# Mutational analysis of a nanobody against an AraC-family regulator

The surface covered by the binder was a largely helical patch, with adjoining loops, on an AraC-family transcriptional regulator from a Synechococcus strain. The binder was a 114-residue nanobody with three binding loops, CDR1 to CDR3. All structures and mutational effects were obtained by computation, and none by experiment.

Target sequence, possibly a single domain: MDDLGRTIFSSRSSISQSCREQVGIGPMALLKQIRLQQVHHALRHREKRQLLACDTVQEVANHFGFHSRNHFARDYRNLFGEAPRQTLARSAA

Starting nanobody: QVQLVESGGGLVQVGGSLRLSCVVSGSFLGLKLMGWYRQAPGKRREMVADIATFGNANYAGSVKGRFTISRDNAKKTSYLQMNNVKPEDTGVYYCRLSADRDYWGQGTQVTVSS

Structure prediction before any mutation:
Amino acid sequence: MDDLGRTIFSSRSSISQSCREQVGIGPMALLKQIRLQQVHHALRHREKRQLLACDTVQEVANHFGFHSRNHFARDYRNLFGEAPRQTLARSAA
Amino acid sequence: QVQLVESGGGLVQVGGSLRLSCVVSGSFLGLKLMGWYRQAPGKRREMVADIATFGNANYAGSVKGRFTISRDNAKKTSYLQMNNVKPEDTGVYYCRLSADRDYWGQGTQVTVSS
Repeated sequence: MDDLGRTIFSSRSSISQSCREQVGIGPMALLKQIRLQQVHHALRHREKRQLLACDTVQEVANHFGFHSRNHFARDYRNLFGEAPRQTLARSAA
Repeated sequence: QVQLVESGGGLVQVGGSLRLSCVVSGSFLGLKLMGWYRQAPGKRREMVADIATFGNANYAGSVKGRFTISRDNAKKTSYLQMNNVKPEDTGVYYCRLSADRDYWGQGTQVTVSS
């Protein structure tokens, strides 16, 4: 955490300006989007969940750093248009 | 400051078509969900359709198969294509942007007449 956070913060102002110009969001929001995509991938793929030793939405979310259920659920739906449990249910079929 | 401006409303005959547009200013793209809601006189505002950042769309059962939501991220615009409209589609249509909070437009009137 500190090493990742320090790396990001040490160049934050330059990265923040470039991210806004290139992707239309700040670097912390882009990182959140990347982490949510990692959650989505793990929920879709049982083999990934087995490698992570995660079985539930909560466990997968926690693994990728999401500890607030309300914020996570909103952001996930905003990005993917479905609830995390719906993504998980589709992978079991 | 985030602002949403709806356009394209008006009078349309039963069975006809209408296309609504919503332009967003002052927001970042990304984790945002865009949607359309409607309110008939004396009724609660109800969801019509929404579309997620990556393009997955959801529809109210009453409009599924007749309405199509889409978005153009470069133009910061969402569209609601309304086909085969019915009298019960009459109401004020509001654009919604879900982000750090909900942002709403002022609404555009749609009136379906026979």

The patch included the target's hydrophobic Leu79 and Phe80, polar Gln33, Gln37 and Asn78, and basic Arg74 and Arg77. Each trial mutated the current lead, meaning the best design so far, initially the starting nanobody.

## Trial 1: L33R

Relative to the current lead, L33R made the nanobody a poorer predicted binder. It put a positive charge at a hydrophobic CDR1 position. Neither the starting nanobody nor the variant could be placed reliably on the target, so contacts offered no explanation.

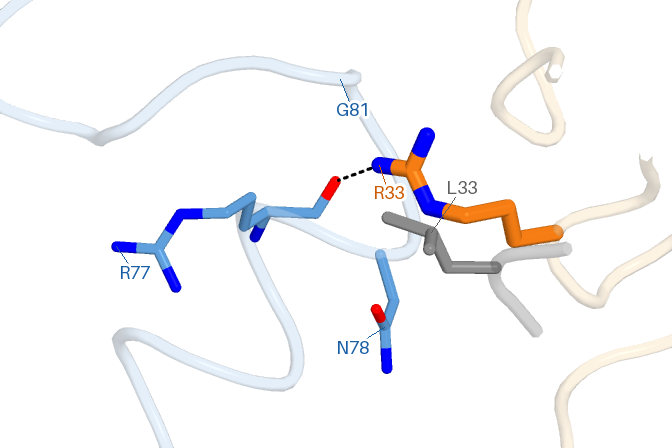
L33R is shown with the old side chain in gray, the new one in orange, and target Arg77, Asn78 and Gly81 in blue. Here and below, any dashes link polar atoms that lie close in one sampled model; the description keeps to bonds found in a majority of the models.

## Trial 2: A52T

In the model, A52T seemed to disfavor complex formation relative to the current lead. Threonine added a branched, polar side chain to CDR2, but the binding geometry remained too uncertain to show whether it caused crowding.

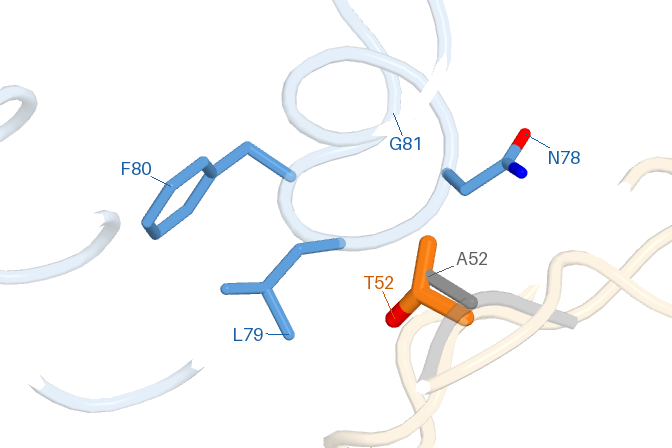
A52T is shown with target Asn78, Leu79, Phe80 and Gly81.

## Trial 3: K32Y, L33G and N58L

Judged against the current lead, K32Y, L33G and N58L conferred diminished predicted binding. CDR1 lost a charge and a leucine side chain, while CDR2 lost an amide. Without a dependable pose, the cause could not be traced.

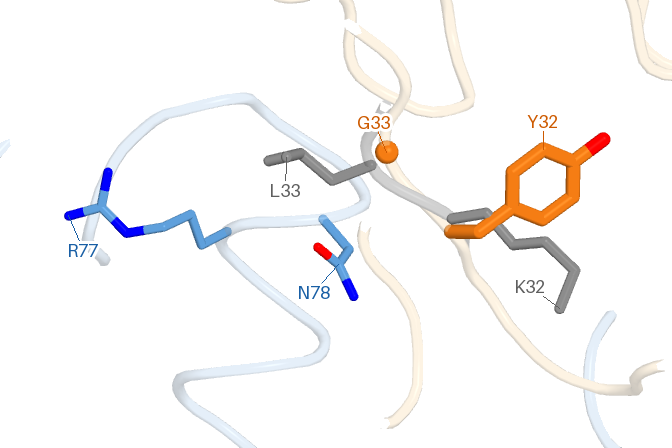
L33G and K32Y are shown with target Arg77 and Asn78.

## Trial 4: N58E, S98N and A99Y

N58E, S98N and A99Y were predicted to make a poorer binder than the current lead. They added an acid to CDR2 and enlarged two small CDR3 residues, and the interface remained undefined.

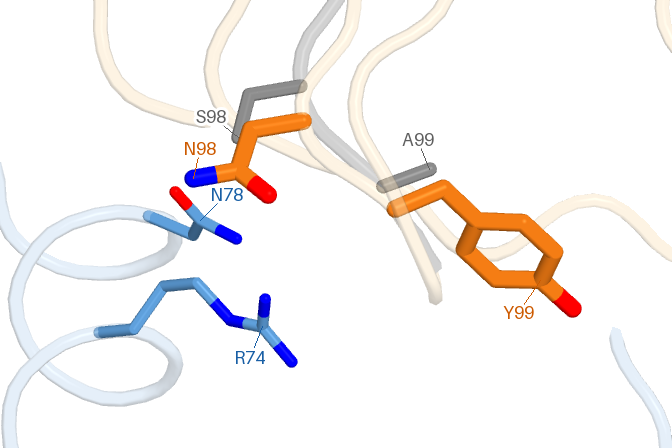
S98N and A99Y are shown with target Arg74 and Asn78.

## Trial 5: L29V and T53K

Relative to the current lead, L29V and T53K seemed to disfavor formation of the modelled complex. A shorter hydrophobic residue in CDR1 and a long cationic one in CDR2 yielded no trustworthy contacts.

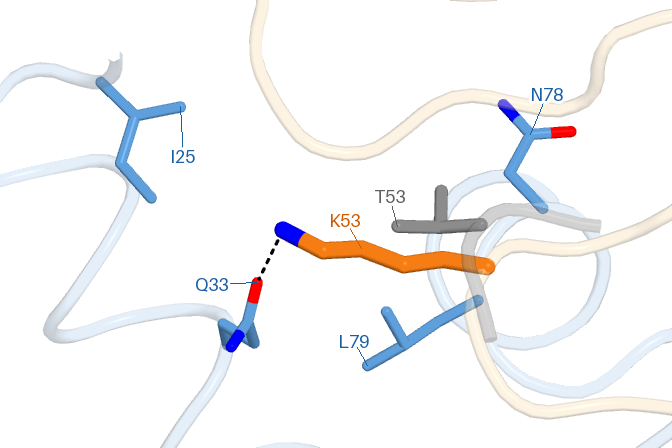
T53K is shown with target Ile25, Gln33, Asn78 and Leu79.

## Trial 6: N58Y

Judged against the current lead, N58Y conferred diminished computed binding. Exchanging this CDR2 amide for a large aromatic ring left the nanobody's placement unresolved.

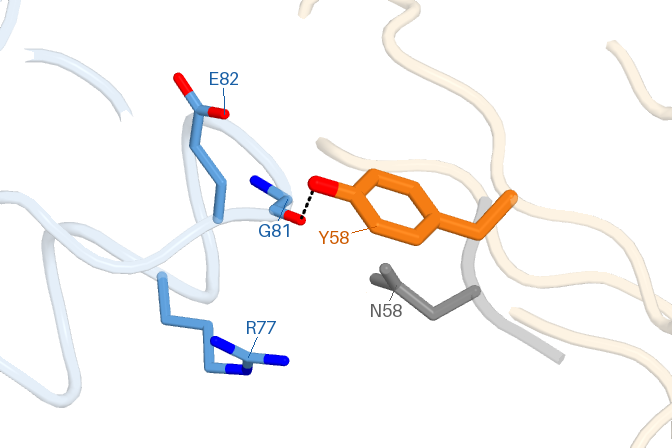
N58Y is shown with target Arg77, Gly81 and Glu82.

## Trial 7: D50N

D50N made the nanobody a poorer predicted binder than the current lead. It removed a negative charge from CDR2 with little change in shape. This suggested that the charge mattered, although neither model reliably identified a partner for it.

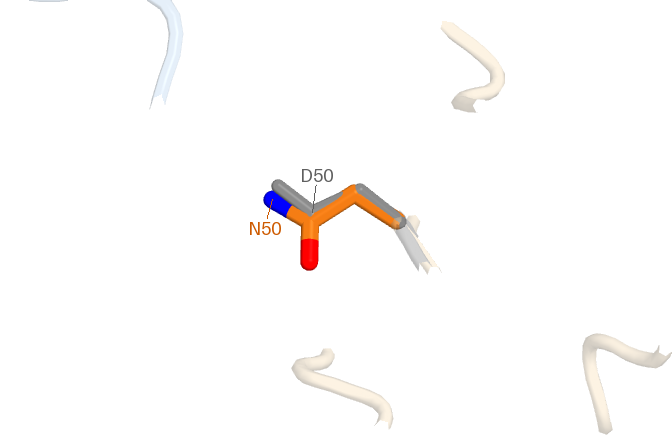
D50N is shown with the old binder laid onto the new pose and no target residue close enough to draw.

## Trial 8: L33I and F54W

In the model, L33I and F54W seemed to disfavor complex formation relative to the current lead. Both kept their hydrophobic character, with altered branching in CDR1 and a larger ring in CDR2. No credible pose emerged to explain the decline.

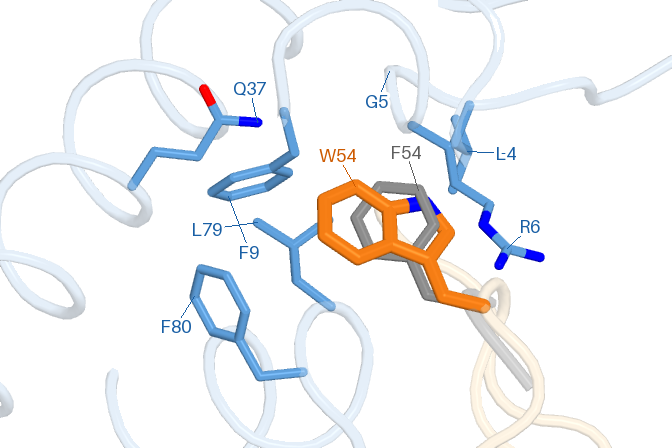
F54W is shown with target residues including Phe9, Gln37, Leu79 and Phe80.

## Trial 9: L31Q, F54I and S98P

Judged against the current lead, L31Q, F54I and S98P conferred diminished predicted binding. CDR1 became more polar, CDR2 lost a ring and CDR3 lost a hydroxyl. The docking stayed uncertain, and these effects could not be separated.

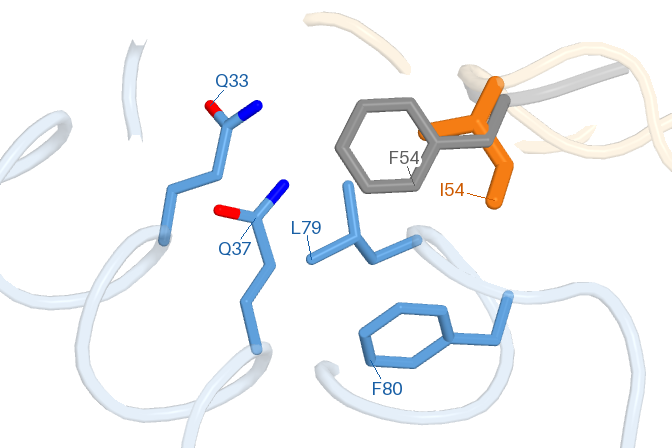
F54I is shown with target Gln33, Gln37, Leu79 and Phe80.

## Trial 10: L31H, L33F and N58K

L31H, L33F and N58K were computed to make a poorer binder than the current lead. Rings replaced two CDR1 leucines and CDR2 gained a positive charge, again without an interpretable interface.

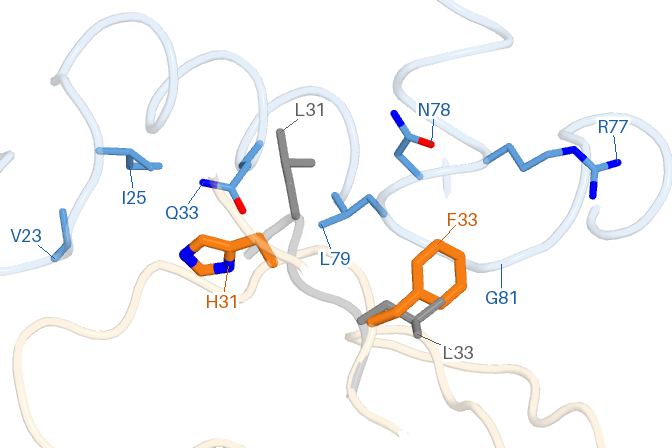
L31H and L33F are shown with target residues including Gln33, Arg77, Asn78 and Leu79.

## Trial 11: N56E

Relative to the current lead, N56E seemed to disfavor formation of the modelled complex. The new CDR2 carboxylate could not be located reliably against the target, and the starting nanobody remained the lead.

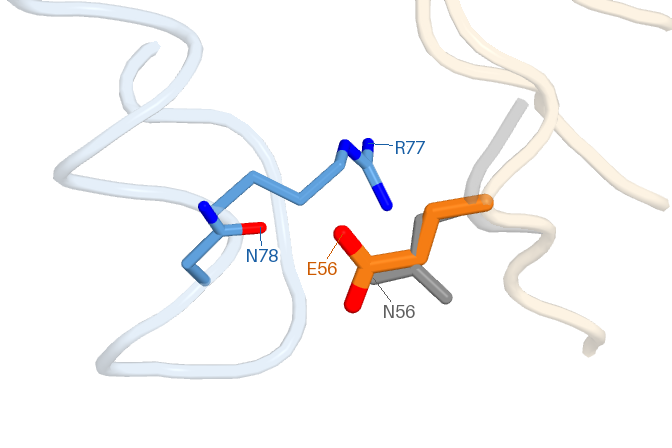
N56E is shown with target Arg77 and Asn78.

## Trial 12: L29P

Judged against the current lead, L29P conferred improved predicted binding and was carried forward. The nanobody now adopted a defined pose, yet its Pro29 made no persistent contact with the target. Because proline restricts the backbone, it may have acted indirectly by shaping CDR1.

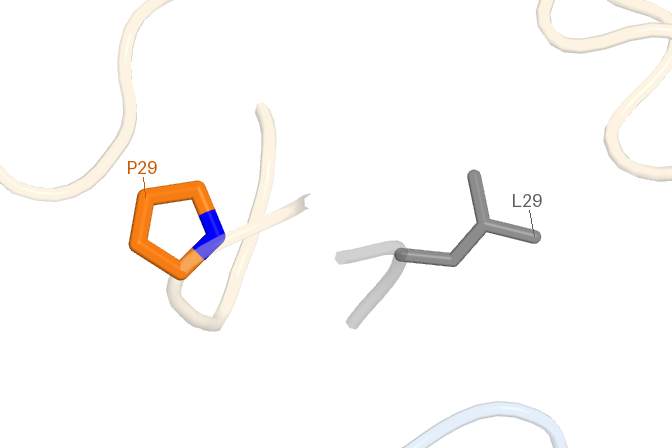
L29P is shown with the old binder laid onto the new pose and no target residue close enough to draw.

## Trial 13: K32Y, N56G and S98D

K32Y, N56G and S98D made a far poorer predicted binder than the current lead. In the lead, binder Lys32 grazed target Asn78, and binder Asn56 hydrogen-bonded to the backbone of target Phe80 and Gly81. Binder Ser98, in CDR3, hydrogen-bonded to target Asn78 through both backbone and side chain.

The variant could no longer be placed reliably. Disruption of those polar contacts was a plausible cause, but no mutation was tested alone.

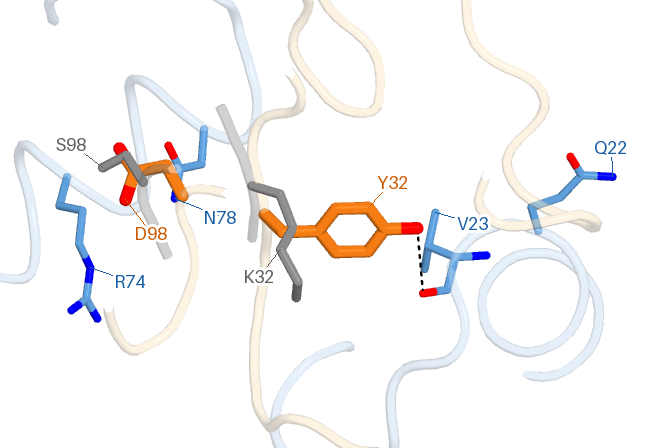
S98D and K32Y are shown with target Gln22, Val23, Arg74 and Asn78.

## Trial 14: T53S and F54N

Relative to the current lead, T53S and F54N seemed to leave predicted complex formation essentially unaffected, and they were not retained. In CDR2, Ser53 kept threonine's hydrogen bonds to the backbone of target Asn78 but lost its packing against target Leu79.

Binder Asn54 gave up phenylalanine's contacts with target Gln33 and Gln37 while still resting against Leu79 and Phe80. It preserved the backbone pairing with target Leu79 and added a side-chain hydrogen bond to that backbone. The backbone of binder Ala99 also gained a bond to target Asn78. New hydrogen bonds may thus have offset lost packing.

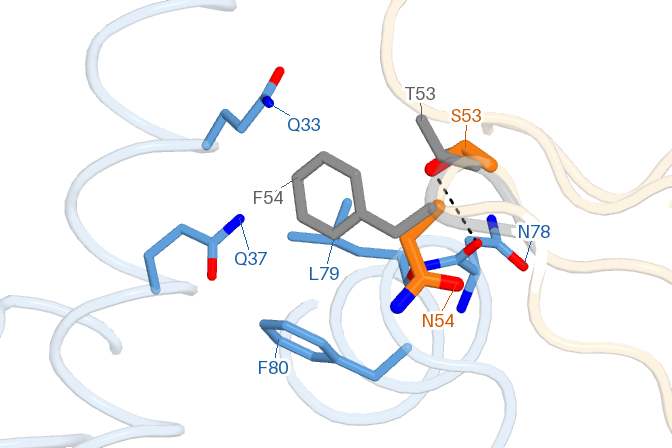
F54N and T53S are shown with target Gln33, Gln37, Asn78, Leu79 and Phe80.

## Trial 15: L31F and N56K

Judged against the current lead, L31F and N56K conferred improved predicted binding, and both were kept. In CDR1, Leu31 had lain against target Lys32, Gln33, Asp75 and Leu79. Binder Phe31 exchanged the Asp75 contact for one with target Ala29 and gained a backbone hydrogen bond to target Asn78.

In CDR2, Lys56 rested against target Phe80 and Gly81, where asparagine had formed hydrogen bonds. The broad Phe31 ring may have suited the aliphatic portions of the target's helical side chains, but neither mutation could be credited separately.

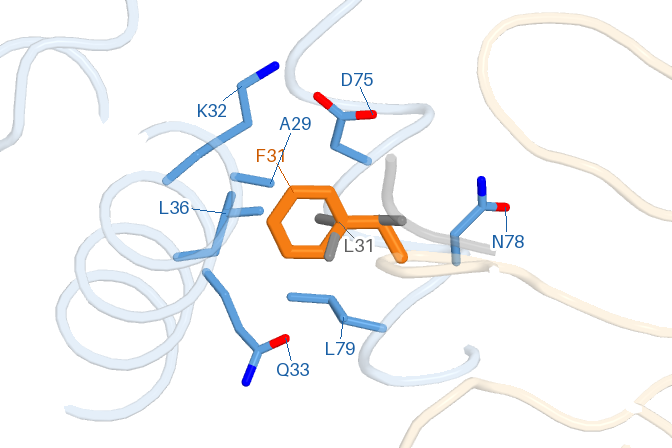
L31F is shown with target Ala29, Lys32, Gln33, Leu36, Asp75, Asn78 and Leu79.

## Trial 16: L33I, S98P and R101L

L33I, S98P and R101L made a poorer predicted binder than the current lead. Binder Ile33 retained leucine's packing against target Arg77 and Asn78 and added a backbone hydrogen bond to Asn78. In CDR3, however, Pro98 lost serine's hydrogen bonds to target Arg74 and Asn78, and Leu101 lost arginine's marginal contact with Arg74.

Elsewhere, binder Asp50 lost its salt bridge to target Arg77, and binder Phe31 lost its contact with target Lys32 and its bond to Asn78. In return, binder Phe31 reached target Ile25, binder Thr53 paired with the backbone of target Leu79, and binder Asp100 formed a salt bridge with target Arg74. These gains apparently fell short, perhaps partly because proline has neither a hydroxyl nor a backbone NH for hydrogen bonding.

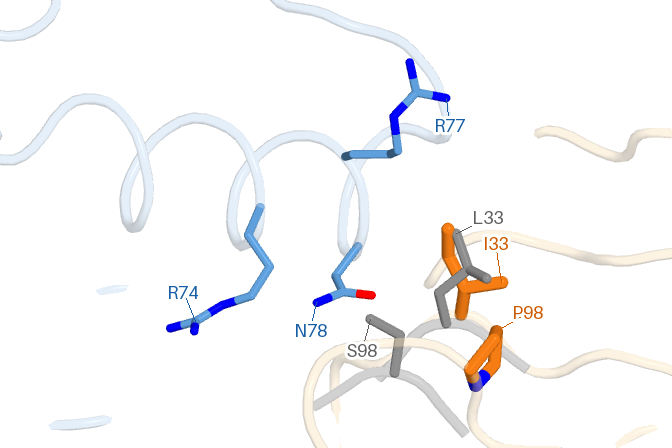
L33I and S98P are shown with target Arg74, Arg77 and Asn78.

## Trial 17: F54Y and S98N

Relative to the current lead, F54Y and S98N seemed to strongly disfavor formation of the modelled complex. Binder Phe54 had nestled against target Gln33, Gln37, Leu79 and Phe80, while binder Ser98 had hydrogen-bonded to target Arg74 and Asn78. The variant lacked a dependable pose. Either the added hydroxyl or the larger amide may have fitted poorly, but the trial could not distinguish them.

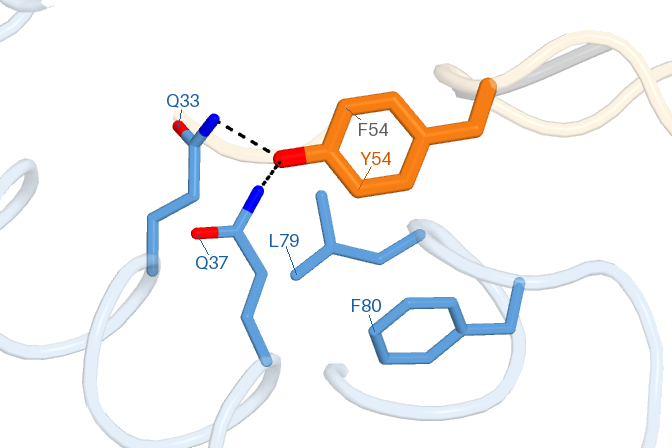
F54Y is shown with target Gln33, Gln37, Leu79 and Phe80.

## Trial 18: K32Y, A52G and T53F

Judged against the current lead, K32Y, A52G and T53F conferred greatly improved predicted binding, and all were carried forward. Binder Tyr32, like lysine before it, only brushed target Asn78. In CDR2, Gly52 traded alanine's packing against target Phe80 for light contacts with target Arg77, Asn78, Leu79 and Gly81. Binder Phe53 lost threonine's side-chain hydrogen bond but still lay against target Leu79, and its backbone now paired with both Asn78 and Leu79.

Binder Phe31 replaced its hydrogen bond to target Asn78 with packing, binder Lys56 shifted from target Phe80 to Glu82, and binder Ala99 gained a backbone bond to target Asn78. Glycine beside an aromatic residue may have let CDR2 align better with the target backbone, although the individual contributions were not isolated.

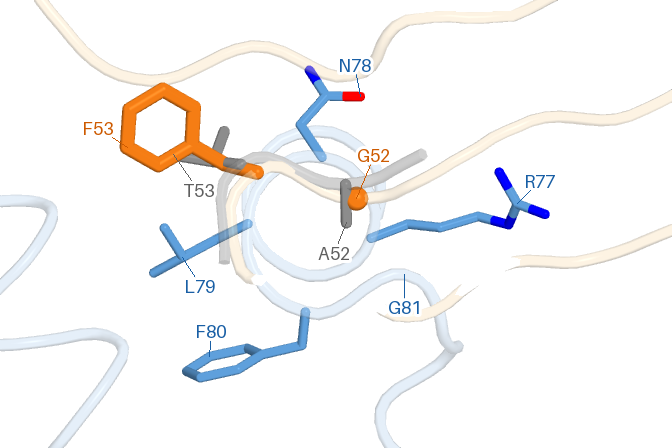
T53F and A52G are shown with target Arg77, Asn78, Leu79, Phe80 and Gly81.

## Trial 19: P29N, D50W and G52Y

P29N, D50W and G52Y made a far poorer predicted binder than the current lead. In the lead, binder Pro29 skimmed target Gly24, Ile25 and Ala29, binder Asp50 formed a salt bridge with target Arg77, and binder Gly52 lay near target Arg77 to Leu79 and Gly81. The variant had no well-defined pose. Loss of the proline constraint, loss of the charge pair or crowding by two large rings could each have contributed.

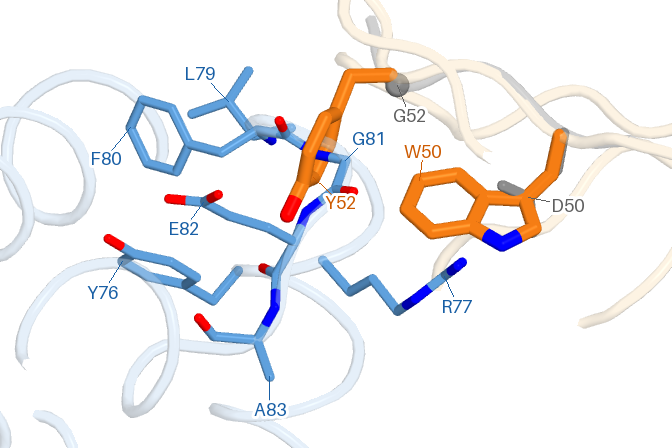
G52Y and D50W are shown on the earlier design's pose, with target residues including Arg77, Leu79, Phe80 and Gly81.

## The resulting design and the target's preferences

The best design came from trial 18 and carried L29P, L31F, K32Y, A52G, T53F and N56K. Its predicted binding was far better than that of the starting nanobody, and its interface was modelled with moderate confidence.

Final nanobody: QVQLVESGGGLVQVGGSLRLSCVVSGSFPGFYLMGWYRQAPGKRREMVADIGFFGKANYAGSVKGRFTISRDNAKKTSYLQMNNVKPEDTGVYYCRLSADRDYWGQGTQVTVSS

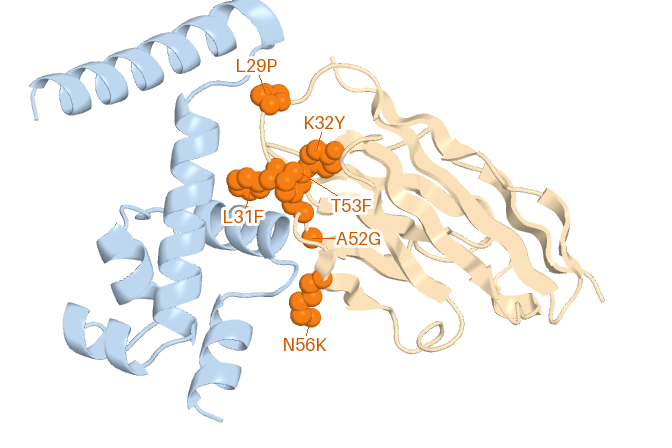
The whole complex is shown with the target in pale blue, the binder in pale orange and the mutated side chains as orange spheres.

The predictions favored a binder that gathered all three loops around target Arg77 to Glu82, where a helix gave way to a loop. Phenylalanines at binder positions 31, 53 and 54 surrounded target Leu79, with the backbone at 53 and 54 hydrogen-bonding to the target's main chain. Binder Leu33 and Lys56 extended the packing. Aromatic character at 54 was not indispensable, since asparagine was tolerated alongside Ser53.

Short polar side chains on the binder were favored around this core: Asp50 for the salt bridge to target Arg77, Asn58 for a hydrogen bond to the backbone of target Gly81, and Ser98 for bonds to target Asn78. The backbone of binder Ala99 engaged target Arg74 and Asn78. Binder Pro29, the only improvement isolated by a single mutation, probably acted through loop shape, and glycine was favored at 52 in combination with Tyr32 and Phe53.

The predictions argued against removing the binder's acid at 50, enlarging 52, placing tyrosine or tryptophan at 54, or replacing Leu33, Asn58 or Ser98. Much of that evidence came from combined mutations or uncertain poses, so it indicated tendencies rather than strict requirements.